# A minibinder against a Bacillota esterase

The starting design is a helical minibinder of 70 residues that lays its fourth helix across a surface made mostly of loops on the target, an esterase from Bacillota. The structures and binding effects described here all come from computation, and none is a laboratory measurement.

Target sequence: MKMKKINVTETIVADIQLHIVQNGSGGPVIFWGMYPHQGGEVEHFWEALMELVPEQKFLLVAFQVEDWNRDFSPWEAPAAFGTEAFDGQGARTLKWLLEEGVPYIDRTYHVKEQEHWLAGYSLAGLFALWAAYECDTFSGIACCSGSLWFKNWDIYMREHILKRKCSVYLSLGGKEEKTKNAVMATVGDRTREQEKLLLEDPFAERVVLEWNPGGHFADSGKRLAKGIKWLMEKRY

Starting design: SKSEDQALVLEAVELRSVPDIEKVKARYSGNALLQRLLGGIADKLKNPGAKVTQMEQWRALEAIDDSDDN

Structure prediction before any mutation:
Amino acid sequence: MKMKKINVTETIVADIQLHIVQNGSGGPVIFWGMYPHQGGEVEHFWEALMELVPEQKFLLVAFQVEDWNRDFSPWEAPAAFGTEAFDGQGARTLKWLLEEGVPYIDRTYHVKEQEHWLAGYSLAGLFALWAAYECDTFSGIACCSGSLWFKNWDIYMREHILKRKCSVYLSLGGKEEKTKNAVMATVGDRTREQEKLLLEDPFAERVVLEWNPGGHFADSGKRLAKGIKWLMEKRY
Amino acid sequence: SKSEDQALVLEAVELRSVPDIEKVKARYSGNALLQRLLGGIADKLKNPGAKVTQMEQWRALEAIDDSDDN
């Protein structure tokens, strides 16, 4: 077994914490919206990437938001379960990406000419997909177990097309649509319709929906890495 | 029932009721994952400044659904 040692650079850009892993040069720049305070998520995702794409090069840029439901939701919505509503500040997070995060990375790592991808799991997956409809920065999207049950996402996805040529990876755990939560149970139908709409989208380059065994909380790092592997196929 | 246990977890978080979380925890005493997840929720409820996130609640509910306690 080859031993590769992860080297994580940490910095703050306009109040957002970044965790940066440079794996060679000349590959895609992978932006990933991550949850604060768990520890080890960057390492786990990187380890899964080393297993699935051991010869590939990339720059992994995890950006850590302060409030998950606020910072990744596209608009305000009531709680889907429990009492935590969504405060709809995704546009502020996207603005930071476009005006601060991406320019900082491009300048610091000299990667302006590389492909820029956006990946996310759950609500961050929805955010990544939403960003593809709102800006032309990202040529690859990994939306893994995305929160496509989000209120009015069905209306939004039917009314928008991608802002640029882009490949889109969608995935979902097979048990996720079998939940007793009536809102979240719609995720399967929403994700299947999302794939259909993307396959008809004139700017979609490649589109897939991959089904994973299990529920929402099974091995998200590997599921994210599968999305990155798919995006790399036929390009790297 | 699993549905009653799930409803009690959600209500306990809203009302910040440590005893109700411990009641559910006791019902799943043989499930190591649920002991860890519900224990973490209980610890946060004991700390007035700590917030139990929707993600933490959702994970506990999924683990109850997946349990073999029927």

In the middle of the interface, the binder's Trp58 lies against the target's Phe81, Met184, His216 and Phe217. The binder's Leu10, Gln54 and Gln57 also meet Phe81, while its Met55, Arg59 and Glu62 gather around Phe217. At the edges, the binder's Lys51 and Asp65 form salt bridges with the target's Glu84 and Lys180, respectively.

## Helix 4 and the target's Phe217 loop

In the D66N variant, binding is predicted to be about as strong as in the starting design. Binder residue 66, late in helix 4, only grazes the target's Lys175 as either Asp or Asn, so its charge seems to matter little. The starting design remains the best so far.

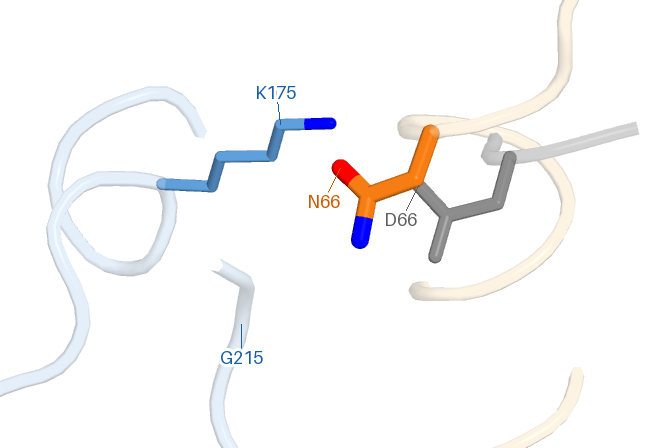
The D66N edit near the target's Lys175 and Gly215, with the old side chain in gray, the new one in orange and target residues in blue. Here and below, any dashes link polar atoms that lie close in one sampled model; the description keeps to bonds found in a majority of the models.

L10H+E62R+D66I severely compromises predicted affinity, and the binder can no longer be placed reliably. Its Glu62 had lain along the target's Gly215, His216 and Phe217, hydrogen bonding to the backbone of the last two. Arginine cannot accept hydrogen bonds as a carboxylate does, which makes E62R a suspect, though the other edits may contribute.

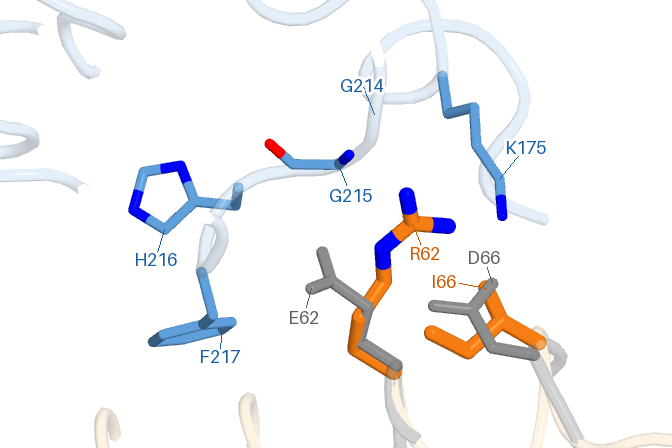
E62R and D66I near the target's Lys175 and Gly214 to Phe217, with the variant laid onto the earlier pose.

M55D+Q57I+E62D shifts predicted binding unfavorably. The binder's Met55 had touched the target's Trp68 and Phe217, whereas Asp55 meets only His37. Ile57 keeps the contact with the target's Phe81, but Asp62, a carbon shorter than glutamate, loses the backbone hydrogen bonds and touches only Phe217. Either loss could explain the decline.

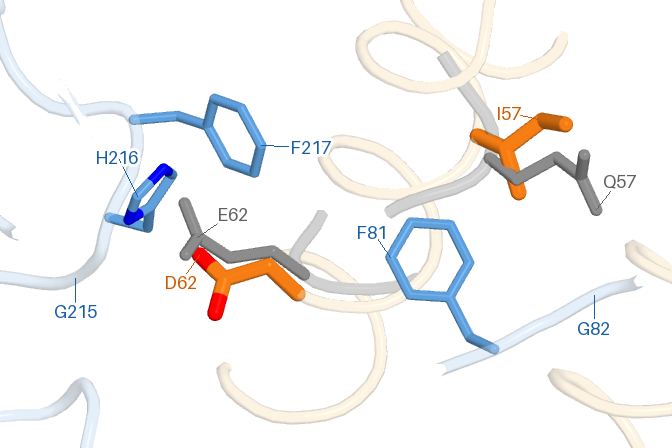
E62D and Q57I beside the target's Phe81, Gly215, His216 and Phe217.

In the R59A variant, the modelled bond with the target is weaker, and the pose becomes uncertain. The binder's Arg59 had rested against the target's Phe217, and a methyl group is probably too short to cover that ring.

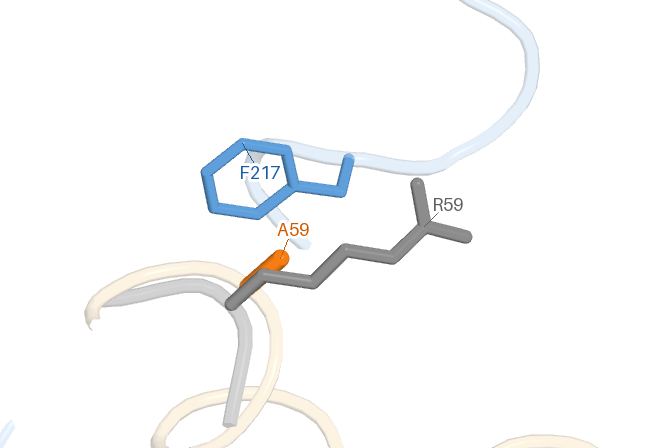
R59A beside the target's Phe217.

M55A+R59Q+E62Q sharply reduces expected affinity, leaving no dependable model of the complex. All three original side chains touch the target's Phe217, and the edits also remove the binder's hydrophobic cover for Trp68 and its charge at position 62. The blame cannot be divided among them.

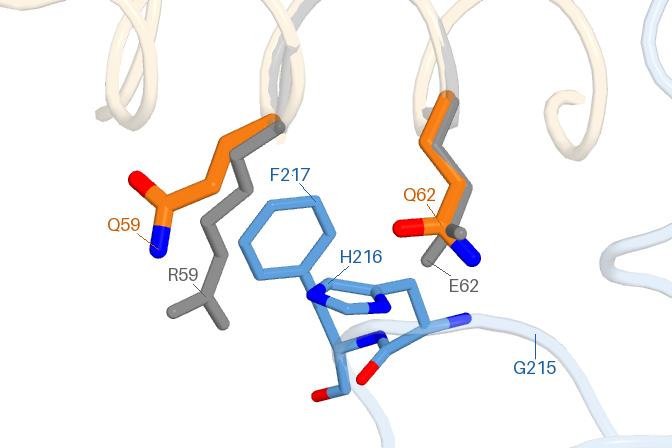
E62Q and R59Q near the target's Gly215, His216 and Phe217, with the variant laid onto the earlier pose.

## Helix 1 and the flanks of the site

L10G leaves predicted binding about where it was. The binder gives up its Leu10 contact with the target's Phe81 and shifts position. Its Lys51 loses the salt bridge to the target's Glu84, while its Asp65 gains hydrogen bonds to Thr179 and the Lys180 backbone. These changes may offset one another, and the edit is not kept.

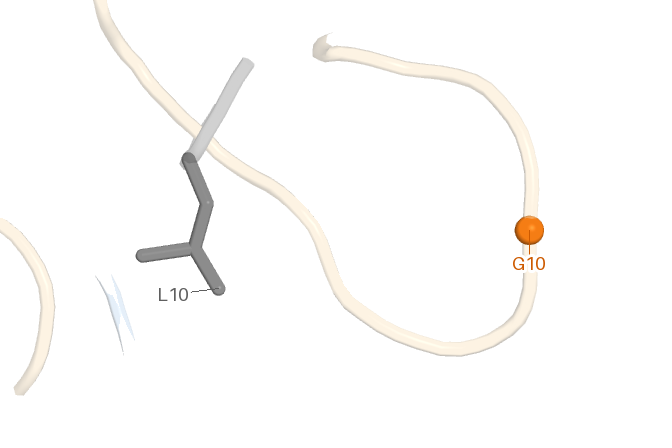
The L10G site, with the old binder laid onto the new pose and no target residue near enough to draw.

In the L15E variant, computed binding is essentially unchanged. Neither side chain makes lasting contact with the target from this part of helix 1. A new hydrogen bond from the binder's Ser3 to the target's Lys180 brings no evident benefit, and the starting design stays.

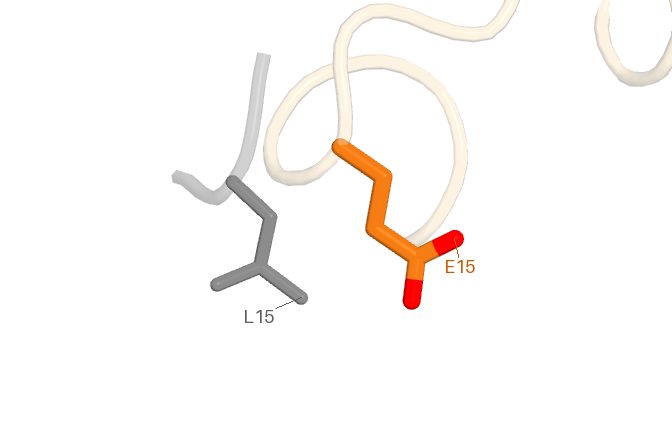
The L15E site, with no target residue near enough to draw.

## Helix 4 between Phe81 and Phe217

R59G compromises predicted affinity and makes the binder's placement unreliable. Like alanine, glycine offers little to replace the arginine lying against the target's Phe217, and it may also loosen the helix.

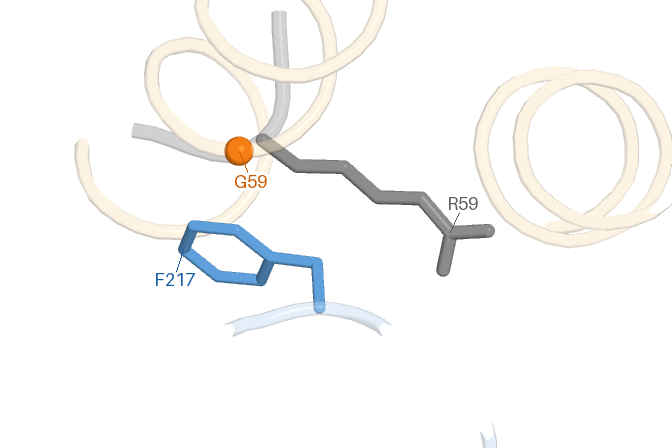
R59G beside the target's Phe217.

Q54M+R59Q+D66E shifts predicted binding favorably and becomes the best design so far. The binder's Met54 gives up the glutamine's hydrogen bond to the target's Asn69, but keeps the contacts with Phe81 and Glu84 and the backbone hydrogen bond to Glu84. A flexible, nonpolar side chain plausibly suits that aromatic neighbor.

The binder's Gln59 still reaches the target's Phe217, so arginine is not required there, and its Glu66 only brushes Lys175 and Gly215. This variant alone cannot tell us which edit supplies the gain.

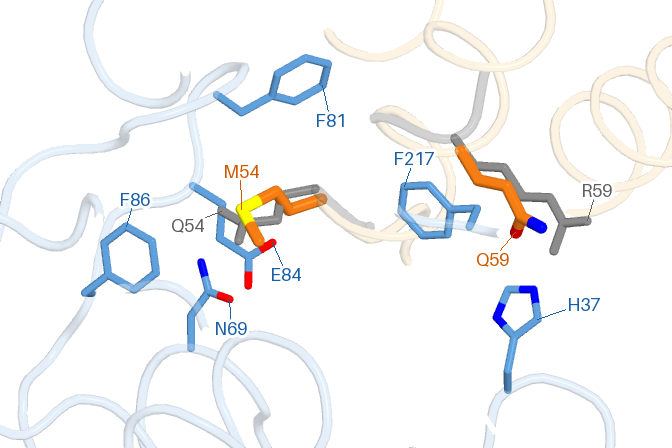
Q54M and R59Q among the target's His37, Asn69, Phe81, Glu84, Phe86 and Phe217.

With L61S added, the modelled bond with the target is stronger again, and this variant becomes the best design so far. Binder residue 61 touches the target's Phe81 as either Leu or Ser, and a hydrogen bond appears between the binder's Arg36, on helix 3, and the target's Gln38. The smaller side chain may let the binder settle more comfortably, but the contacts give no firm explanation.

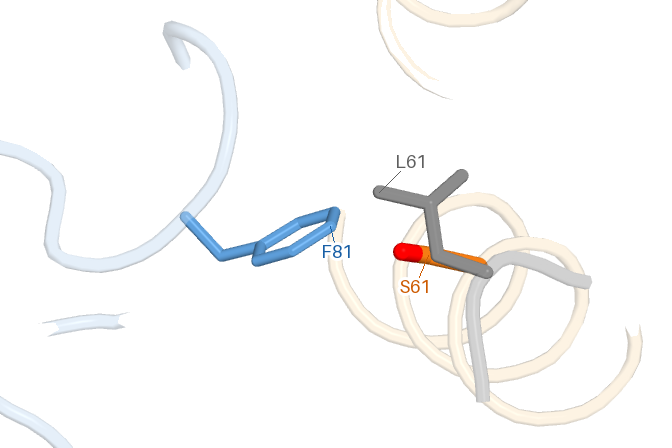
L61S beside the target's Phe81.

S3G+Q57Y+Q59N greatly lowers predicted affinity, and no trustworthy pose emerges. The binder's Ser3 had only skimmed the target's Lys180. Tyr57 may crowd the target's Phe81, and Asn59 may fall short of Phe217, but neither effect is isolated here.

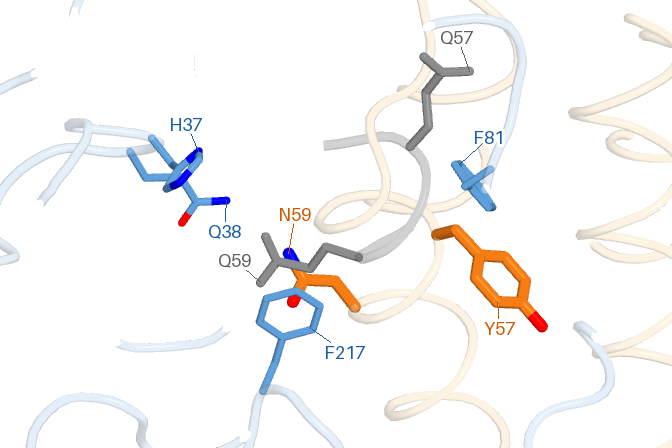
Q59N and Q57Y near the target's His37, Gln38, Phe81 and Phe217.

## Around the target's Glu84

M54Q, which restores the original residue, shifts predicted binding steeply downward. In the best design so far, the binder's Met54 nestles among the target's Asn69, Phe81, Glu84 and Phe86. Glutamine regains its hydrogen bond to Asn69 but loses Phe86.

Elsewhere, the binder's Glu62 trades its contact with the target's Gly215 for a hydrogen bond to Thr179, its Lys51 lies less closely against Glu84, and the Arg36 hydrogen bond disappears. This single edit shows that methionine matters in this background, probably because nonpolar contact with the two rings is worth more than the bond to Asn69.

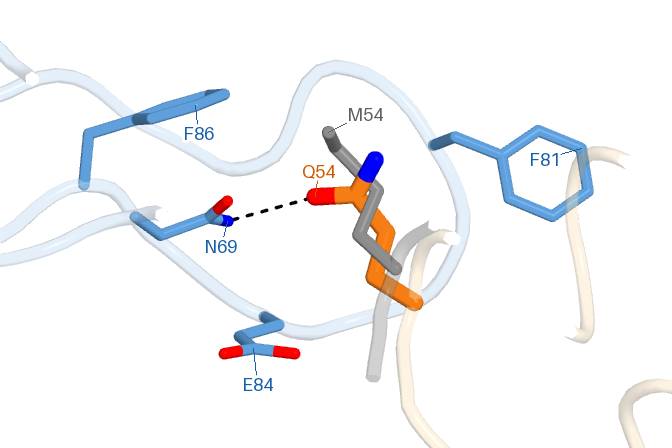
M54Q among the target's Asn69, Phe81, Glu84 and Phe86.

In the K51Y variant, predicted binding is much weaker, with no settled pose. The binder's Lys51, in the loop before helix 4, had by now formed salt bridges with both Asp67 and Glu84 of the target. A bulky, neutral tyrosine can replace neither, which suggests that this acidic pair favors a flexible, positive partner.

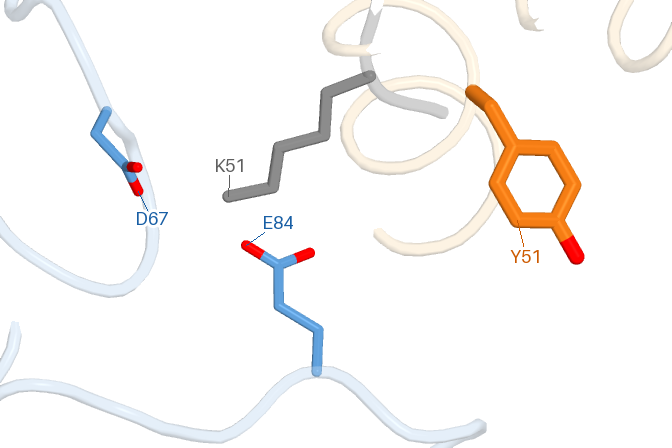
K51Y near the target's Asp67 and Glu84, with the variant laid onto the earlier pose.

## The periphery and the target's His37

N70D spares predicted affinity, and is not carried forward. The binder's terminal residue has no stable contact with the target in either form. The hydrogen bond from the binder's Arg36 to the target's Gln38 is lost at no apparent cost, so it is unlikely to explain the benefit of L61S.

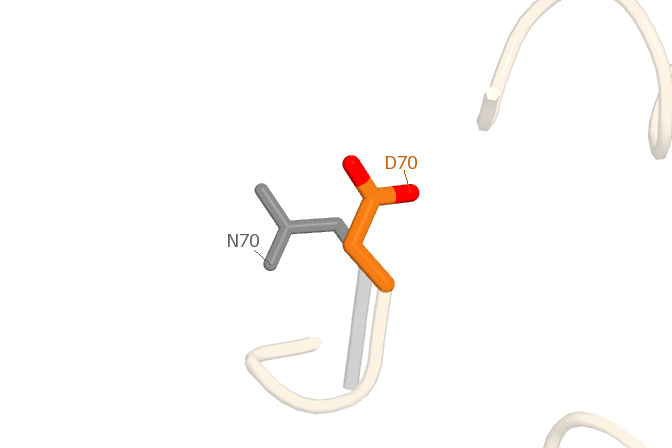
The N70D site, with no target residue near enough to draw.

L10V leaves computed binding roughly where it was, and is not kept either. The binder's Val10 still touches the target's Phe81, and the Arg36 hydrogen bond again proves dispensable. Taken with L10G, this suggests that position 10 tolerates smaller residues.

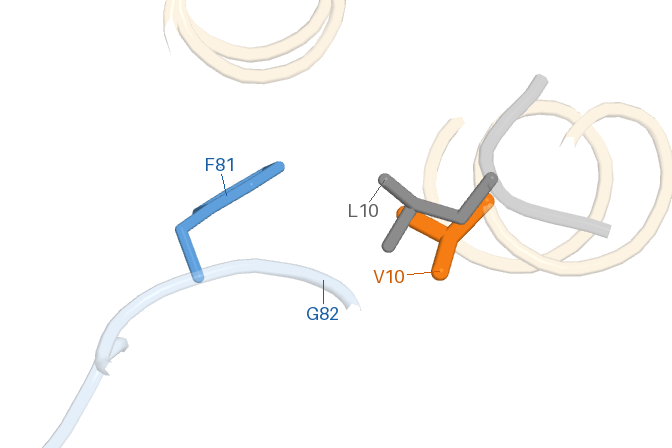
L10V near the target's Phe81 and Gly82.

In the E56K variant, the modelled bond with the target is far weaker, and the binder has no well-defined position. Its Glu56 had rested against the target's His37. Lysine may pair poorly with that histidine or disturb the binder's own charge balance, though the contacts alone do not account for so large a drop.

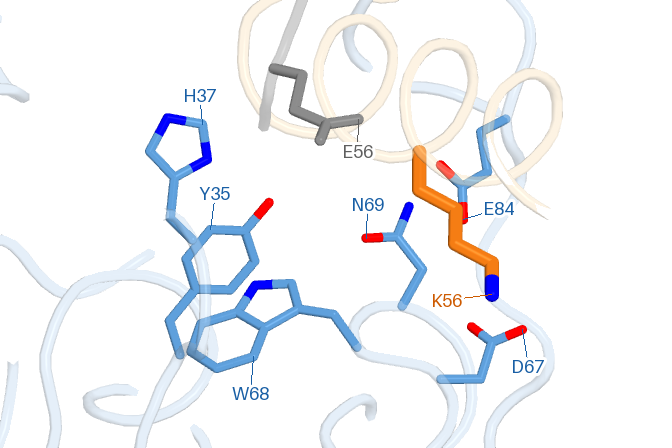
E56K near the target's Tyr35, His37, Asp67, Trp68, Asn69 and Glu84, with the variant laid onto the earlier pose.

## Along the binding face of helix 4

M54V+S61D+E62A badly compromises expected affinity, and the complex cannot be modelled with confidence. In the binder, valine lacks the methionine's reach toward the target's Phe86, Asp61 would put a charge beside Phe81, and Ala62 cannot make the glutamate's hydrogen bonds. Any of these could be responsible.

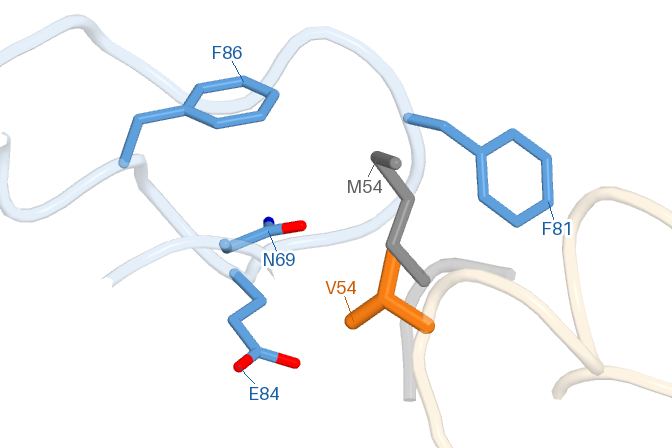
M54V among the target's Asn69, Phe81, Glu84 and Phe86.

E62Y shifts predicted binding strongly for the worse, again without a reliable pose. It replaces the binder's carboxylate, which hydrogen bonds to the backbone of the target's His216 and Phe217, with a large ring. Every variant that alters Glu62 fares worse, but only this one does so in isolation. Both length and charge probably matter.

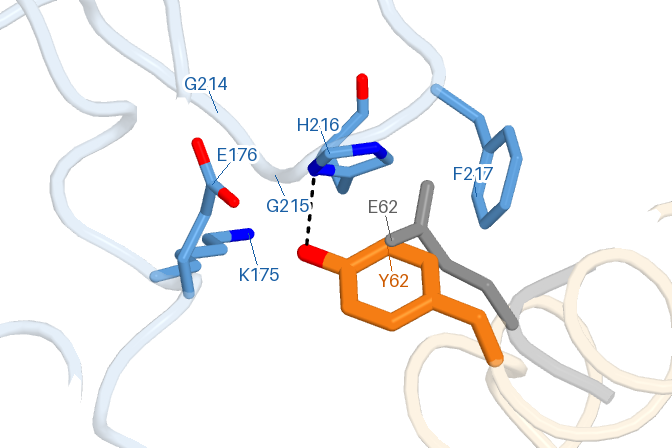
E62Y near the target's Lys175, Glu176 and Gly214 to Phe217.

## The resulting interface

The best design overall carries Q54M+R59Q+L61S+D66E. It is predicted to bind far better than the starting design, and its interface is modelled with confidence.

Final design: SKSEDQALVLEAVELRSVPDIEKVKARYSGNALLQRLLGGIADKLKNPGAKVTMMEQWQASEAIDESDDN

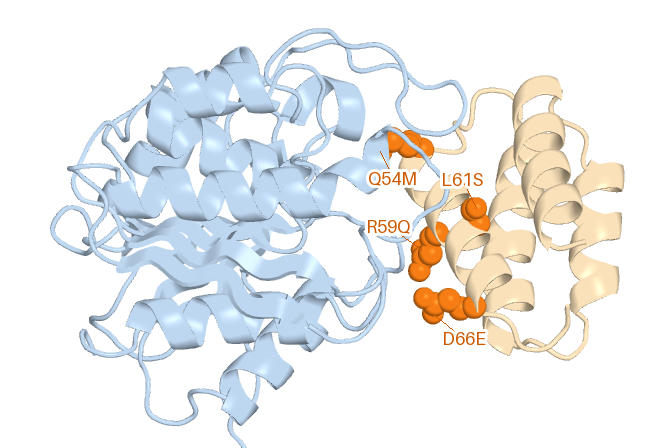
The whole final complex, with the target in pale blue, the binder in pale orange and side chains that differ from the start as orange spheres.

The predictions favor a binder whose helix 4 spans the target's Phe81 and Phe217. The binder's Trp58 contacts both and its Met55 covers the target's Trp68, although Trp58 is never edited and Met55 never on its own. Binder position 54 favors a long, nonpolar methionine reaching the target's Phe81 and Phe86. Position 59 seems to need enough length to meet Phe217, as Gln or Arg has, and position 61 does better with a small serine than with leucine.

Around that core, the predictions favor the binder's Glu62 against the target's His216 and Phe217 backbone, its Lys51 between Asp67 and Glu84, and its Glu56 beside His37. They argue against tyrosine at binder positions 51 or 62, lysine at 56, glutamine at 54, and alanine or glycine at 59. Binder positions 10, 15, 66 and 70 tolerate the single edits tried and appear to carry little of the interface.